Designing a minibinder against a Synechococcus Rap1a domain

A tryptophan, the only one in the target sequence, sits on a helix at our binding site, right beside a glutamate. The target is a Rap1a immunity protein domain-containing protein from an unclassified Synechococcus, and facing it is an 81-residue minibinder with three helices. Every structure and binding outcome we discuss is computed rather than measured.

Here is the target: MKLLPLIGALLISAVPVQAFETYEELDKACRASEENSNLCGGVADYIIEFMTVTLLCTLEEKGRLTKENLVLTLDEWNFNQGRTPLLNEAVEMTLEKFPECSIKPIP

And here is the starting binder: NEKISVESAEKFAKKFKKIVKKIIDEIKDVDIEDDEELFEEAYEFIKKQMEDSGVIPENIELKVKGVFNELLDIILKHKKQ

Predicted starting complex, target first:
């Protein structure tokens, strides 16, 4: 007799508290309630902040965007989004690769 | 109803943080002259990295794409002044 029923029961009983392993599982949970939707908005915002800093610093380094235009772009983007300043973690991580980027963490 | 814990959201963000490091390294070396083409290539690379790391939730992808397009429009506006 295989031990699969006992192992299966133990595995089910010992399932980690972690709710999600894939984006698809997260998306389904996001749609389940307004509270979940608010948390998922935070994840999307986190992604957006990293993308924004990365793209702006990349364009500046490549000479495609001046410091002045970068600041104007970021100010308008933040105003349109109704957002707080960019996440310092995103800025600090990007500065490791683009140390001369004009975007700086806010103390 | 399924609940999302703050802890699960943080773990997901940490997985994405590792993906962002790869995105930064790849985008830094891209040699594309057209800004709109550079943005489109960067977005497709980001999407591919997210897909390769796991399934991208549709509503998060659509929100990210929409914001990305708005950012591009603002960049092009200020470059043309």
């Amino acid at each position: 007799m295989k031990l699969l029923p006992l192992i299966g029961a133990l595995l089910i009983s010992a399932v980690p508290v972690q709710a999600f392993e894939t984006y698809e599982e997260l998306d389904k949970a996001c749609r389940a309630s307004e509270e979940n939707s608010n948390l998922c908005g935070g994840v999307a915002d986190y992604i957006i902040e990293f993308m924004t800093v990365t793209l702006l610093c990349t364009l500046e380094e490549k000479g495609r965007l001046t410091k002045e235009n970068l600041v104007l772009t970021l100010d308008e983007w933040n105003f349109n989004q109704g957002r707080t300043p960019l996440l310092n973690e995103a800025v600090e991580m990007t500065l490791e690769k683009f140390p001369e980027c004009s975007i700086k963490p806010i103390p | 109803n399924e609940k999302i814990s703050v802890e699960s959201a943080e773990k997901f963000a940490k997985k994405f943080k590792k993906i962002v490091k790869k995105i930064i390294d790849e985008i830094k070396d891209v040699d594309i002259e057209d800004d709109e083409e550079l943005f489109e290539e960067a977005y497709e690379f980001i999407k591919k990295q997210m897909e390769d790391s796991g399934v991208i939730p549709e509503n998060i992808e659509l929100k990210v794409k929409g914001v990305f397009n708005e950012l591009l429009d603002i960049i092009l506006k200020h470059k043309k002044q």

Each mutant adds substitutions to the best binder so far, which we will call the incumbent.

1. Consider F16G, K17R and I75R, which together are predicted to worsen binding greatly. In the incumbent's first helix, Phe16 rests on target Ile47 and Lys17 pairs with target Glu89. In its third, Ile75 lies against target Leu56, Leu59 and Thr73. The mutant cannot be placed reliably, perhaps because it removes a ring and puts a charge among greasy side chains.

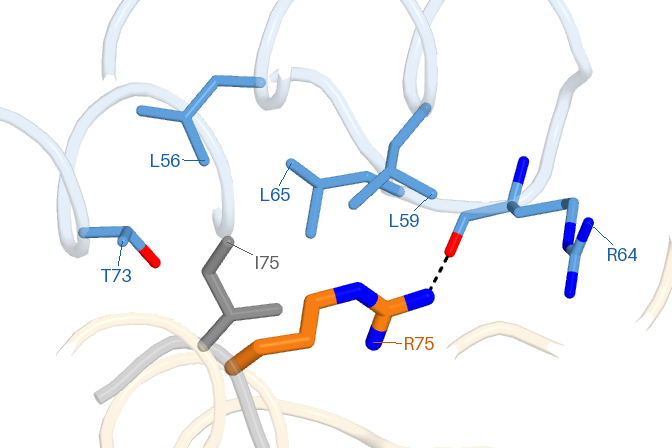
I75R beside target Leu56, Leu59 and Thr73, with the old side chain gray, the new one orange and the target's residues blue. These views use one predicted model apiece and draw its polar contacts as dashes; some don't hold up in repeat predictions, and the text doesn't count them.

2. On the matter of F16Y, D35N and L38N, predicted binding suffers. The ring that meets target Ile47 acquires a hydroxyl, while in helix 2, binder Asp35 loses the charge that pairs with target Arg64. Binder Leu38 has little contact to lose. With no dependable model of this complex, we cannot assign blame.

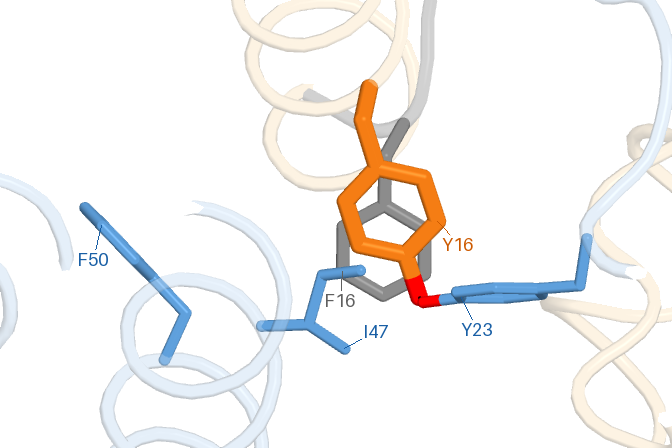
F16Y with target Tyr23, Ile47 and Phe50.

3. With F12L and I56A in place, the binder is expected to underperform the incumbent. Its Phe12, in helix 1, ordinarily covers target Tyr23, Leu26 and Val43, and its loop residue Ile56 grazes that same tyrosine. Shrinking both may leave the patch underfilled, though the mutant's placement is too uncertain to tell.

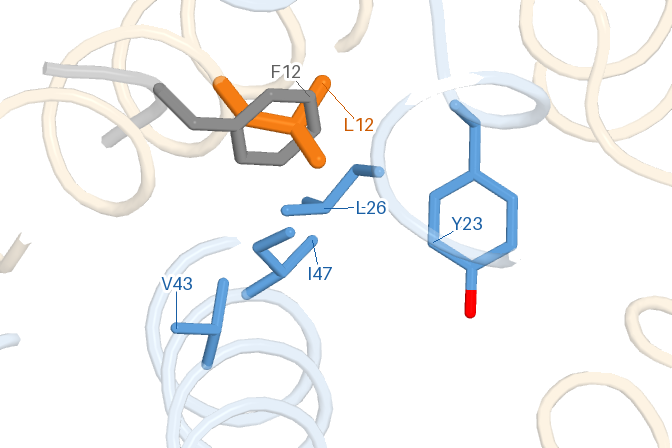
F12L with target Tyr23, Leu26 and Val43.

4. The mutant carrying I56F, P57S and V67G is classed, by prediction, as affinity-enhancing. Binder Phe56 now settles against target Tyr23, which isoleucine only brushes, and binder Ser57 keeps the contact with target Asp27. In helix 3, Gly67 largely lets go of target Ile48 and Trp77, and binder Ile4 and Phe12 also shed contacts. The aromatic pairing plausibly outweighs those losses, but it is not tested alone. We carry all three forward.

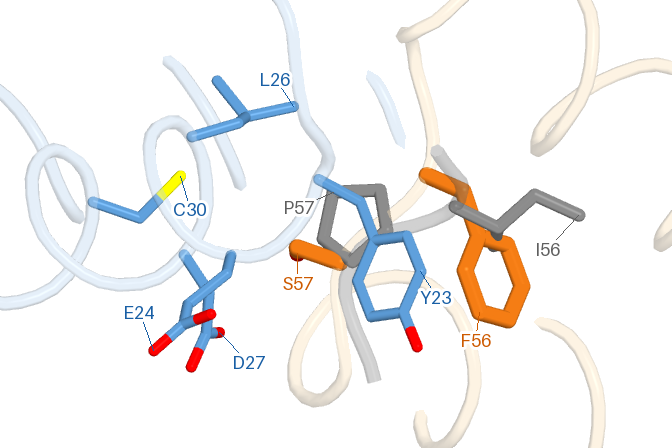
I56F and P57S with target Tyr23, Leu26 and Asp27.

5. Introduced into the incumbent, V20R, E51K and F68L produce a computed gain in binding. In helix 1, Arg20 keeps valine's contact with target Phe50 and adds a hydrogen bond to the backbone of target Met93. Arginine suits such a spot, having a greasy stem and a polar tip. Binder Leu68 retains target Met51 but loses Leu55, and binder position 51 makes no lasting contact either way. The new bond may contribute, and all three substitutions stay.

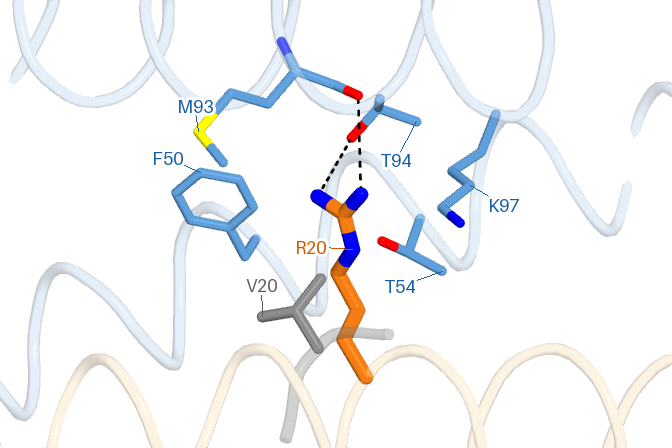
V20R with target Phe50, Met93 and Lys97.

6. In models of the complex, the V30A, L68R and K79E mutant binds less favorably than the incumbent. Binder Ala30 preserves a backbone hydrogen bond to target Lys62. Binder Arg68 still meets target Met51, but brings charge to a nonpolar surface. At the end of helix 3, Glu79 cannot donate the hydrogen bond that lysine gives to the backbone of target Arg64. Either charge change could be costly.

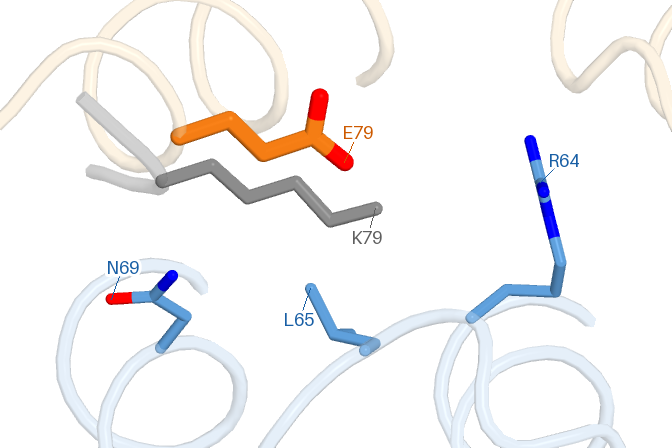
K79E with target Arg64, Leu65 and Asn69.

7. Consider I60R and I74Q, which are predicted to worsen binding. Both replace isoleucines of helix 3 with polar side chains. Binder position 60 keeps target Ala44 while trading Tyr23 for Val43. Binder position 74 keeps target Glu76 but loses Thr73 and our tryptophan, Trp77. Poorer nonpolar packing is a reasonable reading.

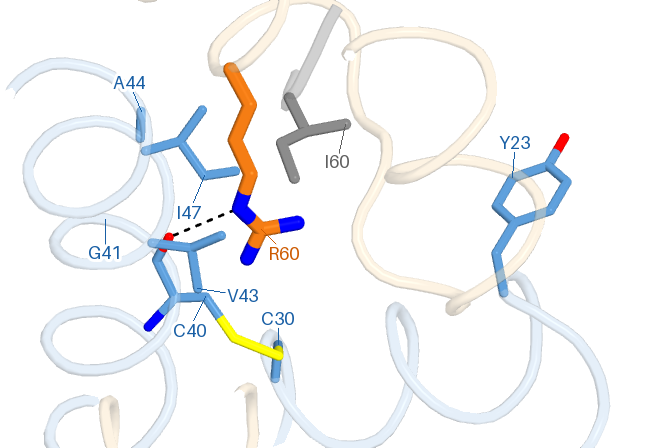
I60R with target Tyr23, Val43 and Ala44.

8. As for G67V and I74Y, modelled binding suffers. The restored binder valine regains target Ile48 and Trp77. Binder Tyr74 leaves target Thr73, keeps Glu76 and Trp77, and hydrogen bonds to Asn80. Elsewhere, binder Glu70 slips off the tryptophan. Overall the interface looks richer, so the contacts do not explain this result.

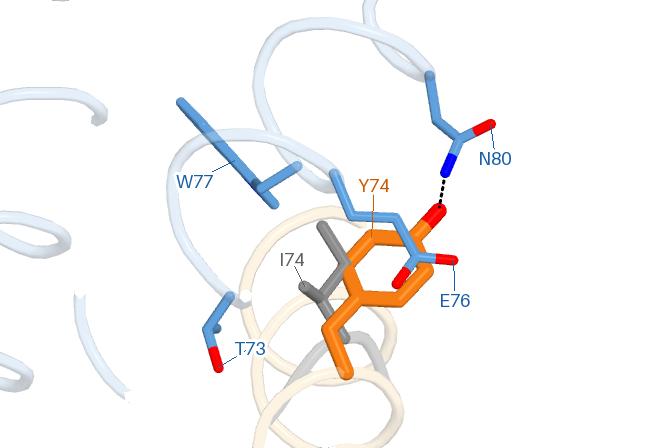
I74Y with target Thr73, Glu76, Trp77 and Asn80.

9. With E2D and K21P in place, the binder is predicted to match the incumbent. Its position 2 skims target Asn36 with either acid, and its position 21 gives up only a glancing contact with target Lys97. Proline often disturbs a helix, yet no net cost appears here. In a tie, we keep the incumbent.

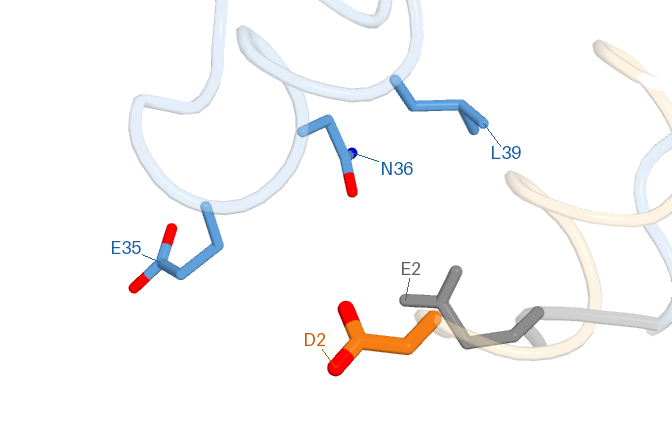
E2D with target Glu35, Asn36 and Leu39.

10. The mutant is S8K, E58K and H78L, and its computed classification is affinity-neutral. Neither new lysine engages the target, and the residues they replace hardly do. Binder Leu78 holds on to target Leu72 and Thr73, but loses histidine's contact with target Asn69 and hydrogen bond to Glu76. That bond seems dispensable here, although a new contact between binder Phe12 and target Ile47 may compensate.

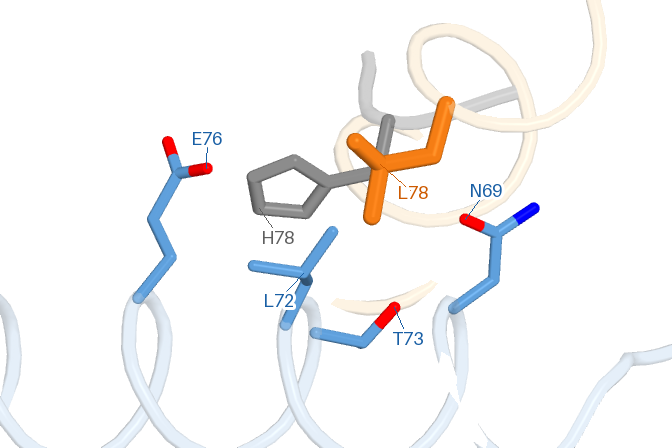
H78L with target Asn69, Leu72, Thr73 and Glu76.

11. Introduced into the incumbent, I4F, F12L and I27L produce no net change in predicted binding. Binder position 4, scarcely engaged in the incumbent, now spreads over target Phe20, Asn36, Leu39 and Cys40. Binder Leu12 keeps target Leu26 and exchanges Thr22 and Tyr23 for Val43, while binder Leu27 loosens from target Leu55 and Thr58. Gains and losses may simply cancel.

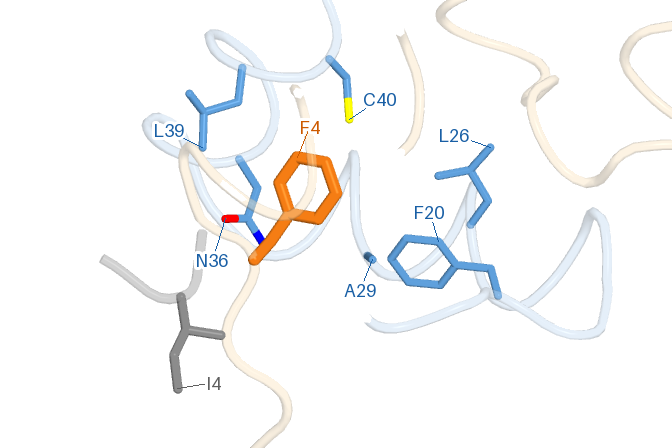
I4F with target Phe20, Asn36, Leu39 and Cys40, the old binder laid onto the new pose.

12. In the modelled complex, the S5T and H78K mutant binds about as favorably as the incumbent. Binder position 5 remains at the fringe, near target Leu39. Binder Lys78 swaps histidine's hydrogen bond to target Glu76 for a salt bridge, staying against target Asn69 and Leu72 but leaving Thr73. Position 78 appears tolerant, since both leucine and lysine have now turned up in ties.

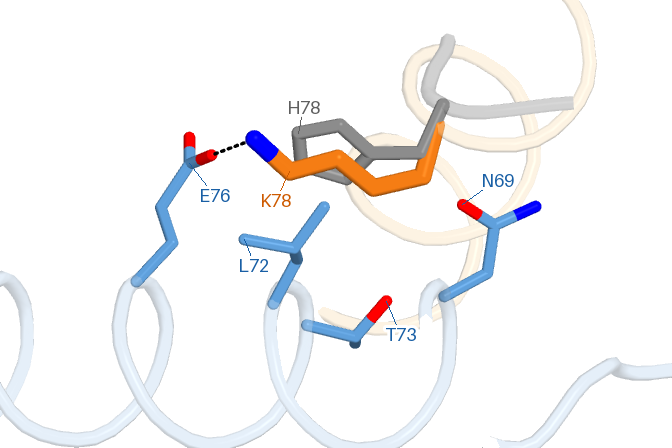
H78K with target Asn69, Leu72 and Glu76.

13. Consider I4A, S57K and L71G, which are expected to weaken binding. Binder position 4 has little to lose, but Lys57 abandons serine's contact with target Tyr23 and hydrogen bond to Asp27. In helix 3, Leu71 fits against target Thr52, Leu55 and Trp77, whereas glycine hardly reaches the tryptophan. The binder shifts, its Arg20 finding target Tyr46, which suggests that it has lost an anchor.

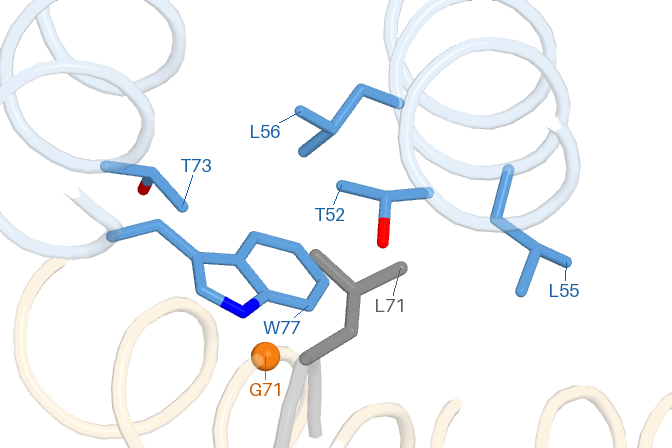
L71G with target Thr52, Leu55 and Trp77.

14. On the matter of F16M, L71V and K79M, predicted binding suffers badly. Binder Met16 keeps target Tyr46 and Ile47 but trades Phe50 for Val43. The shorter binder Val71 no longer reaches target Leu55. Binder Met79 leans on target Leu65 and forfeits the hydrogen bond to the backbone of Arg64. Being hydrophobic is apparently not enough, and shape and reach seem to matter too.

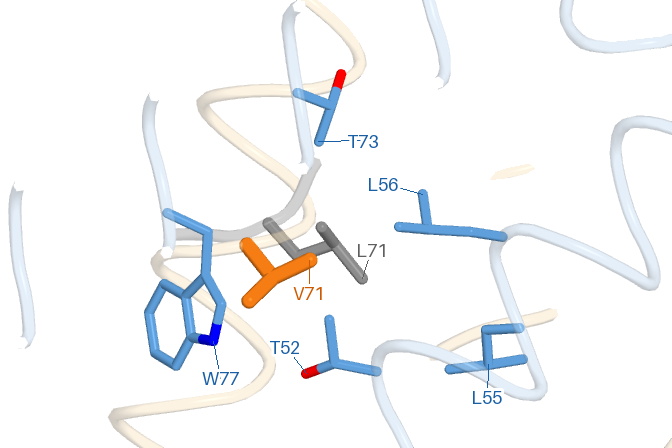
L71V with target Thr52, Leu55 and Trp77.

15. With K17E, L38M and I74D in place, the binder is predicted to fall far short of the incumbent. Its position 17 moves from target Tyr46 to Met93, and its Met38 gains a hold on target Leu59. Binder Asp74 gives up isoleucine's packing against target Thr73, Glu76 and Trp77, and sets a negative charge beside that glutamate. Repulsion plus lost packing is a likely cause, though not an isolated one.

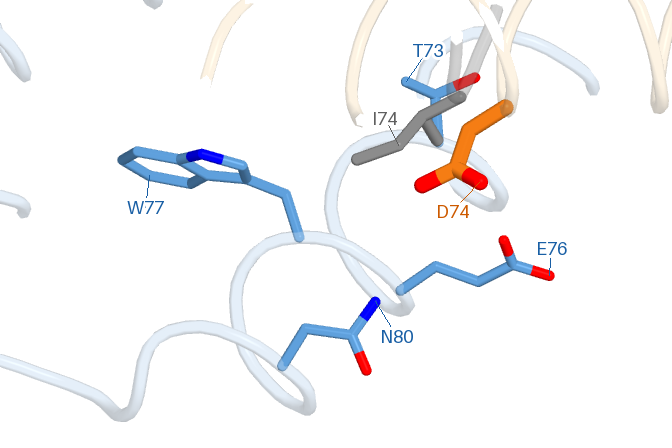
I74D with target Thr73, Glu76 and Trp77.

16. The mutant with S8F, G67V and E70Q is classed as affinity-reducing in the predictions. Binder Phe8 firms up a faint contact with target Phe20 and Leu26, and binder Val67 again meets target Ile48 and Trp77. However, binder Gln70 loses glutamate's contact with the tryptophan and its hydrogen bond to target Gln81. That loss may matter, but notice that both mutants restoring Val67 have fared worse.

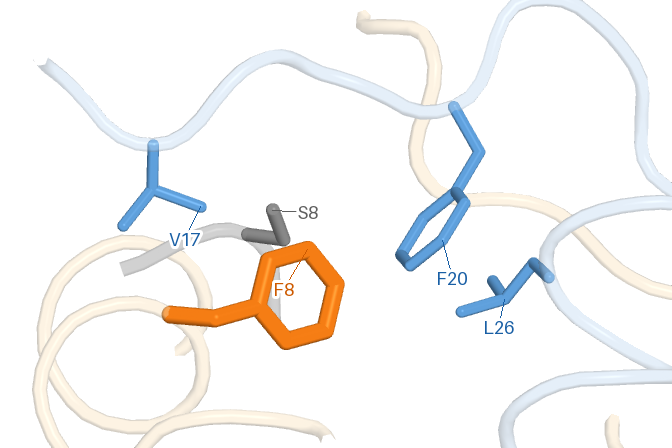
S8F with target Val17, Phe20 and Leu26.

17. Introduced into the incumbent, I27L and I46L produce a predicted gain in binding. In helix 2, Leu46 keeps target Met51 and also reaches Ile47. Binder Leu27 trades packing against target Leu55 and Thr58 for a backbone hydrogen bond to Lys62, and the backbones of binder Glu2 and Ile4 bond to target Asn36. Moving a side-chain branch may improve the fit, though neither substitution is tested alone. Both are carried forward.

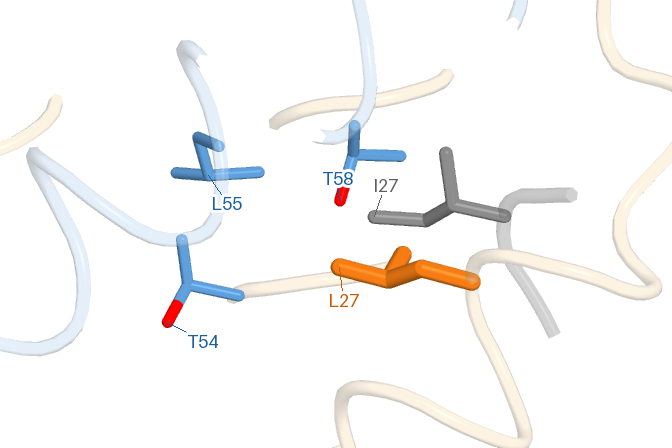
I27L with target Thr54, Leu55 and Thr58.

18. In models of the complex, the I60M, V64E and L68I mutant binds far less favorably than the incumbent. Beforehand, binder Ile60 rests on target Val43 and Ala44, binder Val64 sits on target Ile47 and Ile48, and binder Leu68 just brushes target Met51 and Leu55. Afterward, no trustworthy arrangement emerges. Forcing glutamate against the isoleucines is my main suspect, but that is an inference from chemistry.

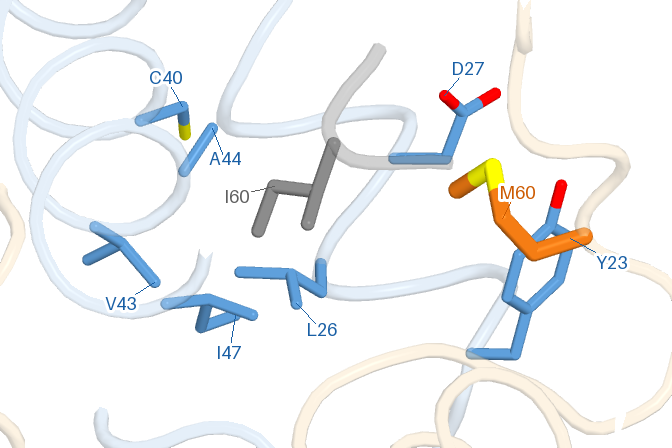
I60M with target Val43, Ala44 and Ile47, the mutant laid onto the earlier design's pose.

The best design overall is therefore mutant 17, which carries V20R, I27L, I46L, E51K, I56F, P57S, V67G and F68L. It is predicted to bind far better than the starting binder, and its interface is modelled with confidence.

Here is its sequence: NEKISVESAEKFAKKFKKIRKKIIDELKDVDIEDDEELFEEAYEFLKKQMKDSGVFSENIELKVKGGLNELLDIILKHKKQ

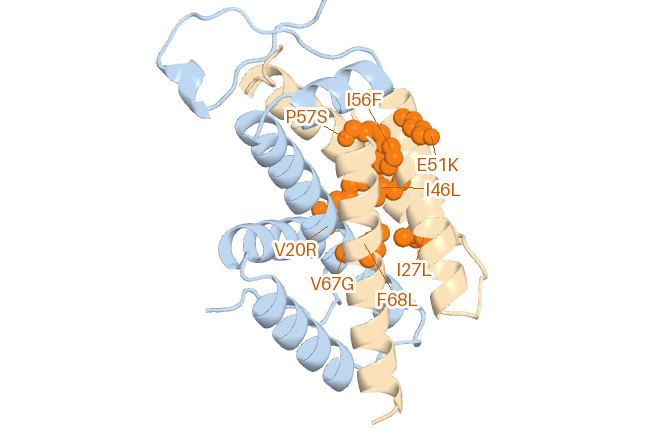
The whole final complex, with the target pale blue, the binder pale orange and the side chains that differ from the start as orange spheres.

So what does this target want? Remembering that the substitutions always come in groups, we can say that the predictions favor a closely fitted nonpolar core. On the binder, that means phenylalanine at 16 against target Tyr46, Ile47 and Phe50, leucine at 46 against target Ile47 and Met51, and aliphatic residues at 60, 64 and 75. Around target Trp77, they favor leucine at binder position 71 and isoleucine at 74, with glycine rather than valine at 67.

Around that core, the favored binder offers an aromatic ring at 56 to target Tyr23, a small residue at 57 to target Asp27, and arginine at 20 to target Phe50. It keeps Glu70 for target Asn80 and Gln81, and both Asp35 and Lys79 for target Arg64. Binder positions 2, 5 and 78 appear more forgiving. The predictions argue against putting charge into the nonpolar core, shrinking binder positions 16 or 71, and placing an acid at binder position 74, next to target Glu76.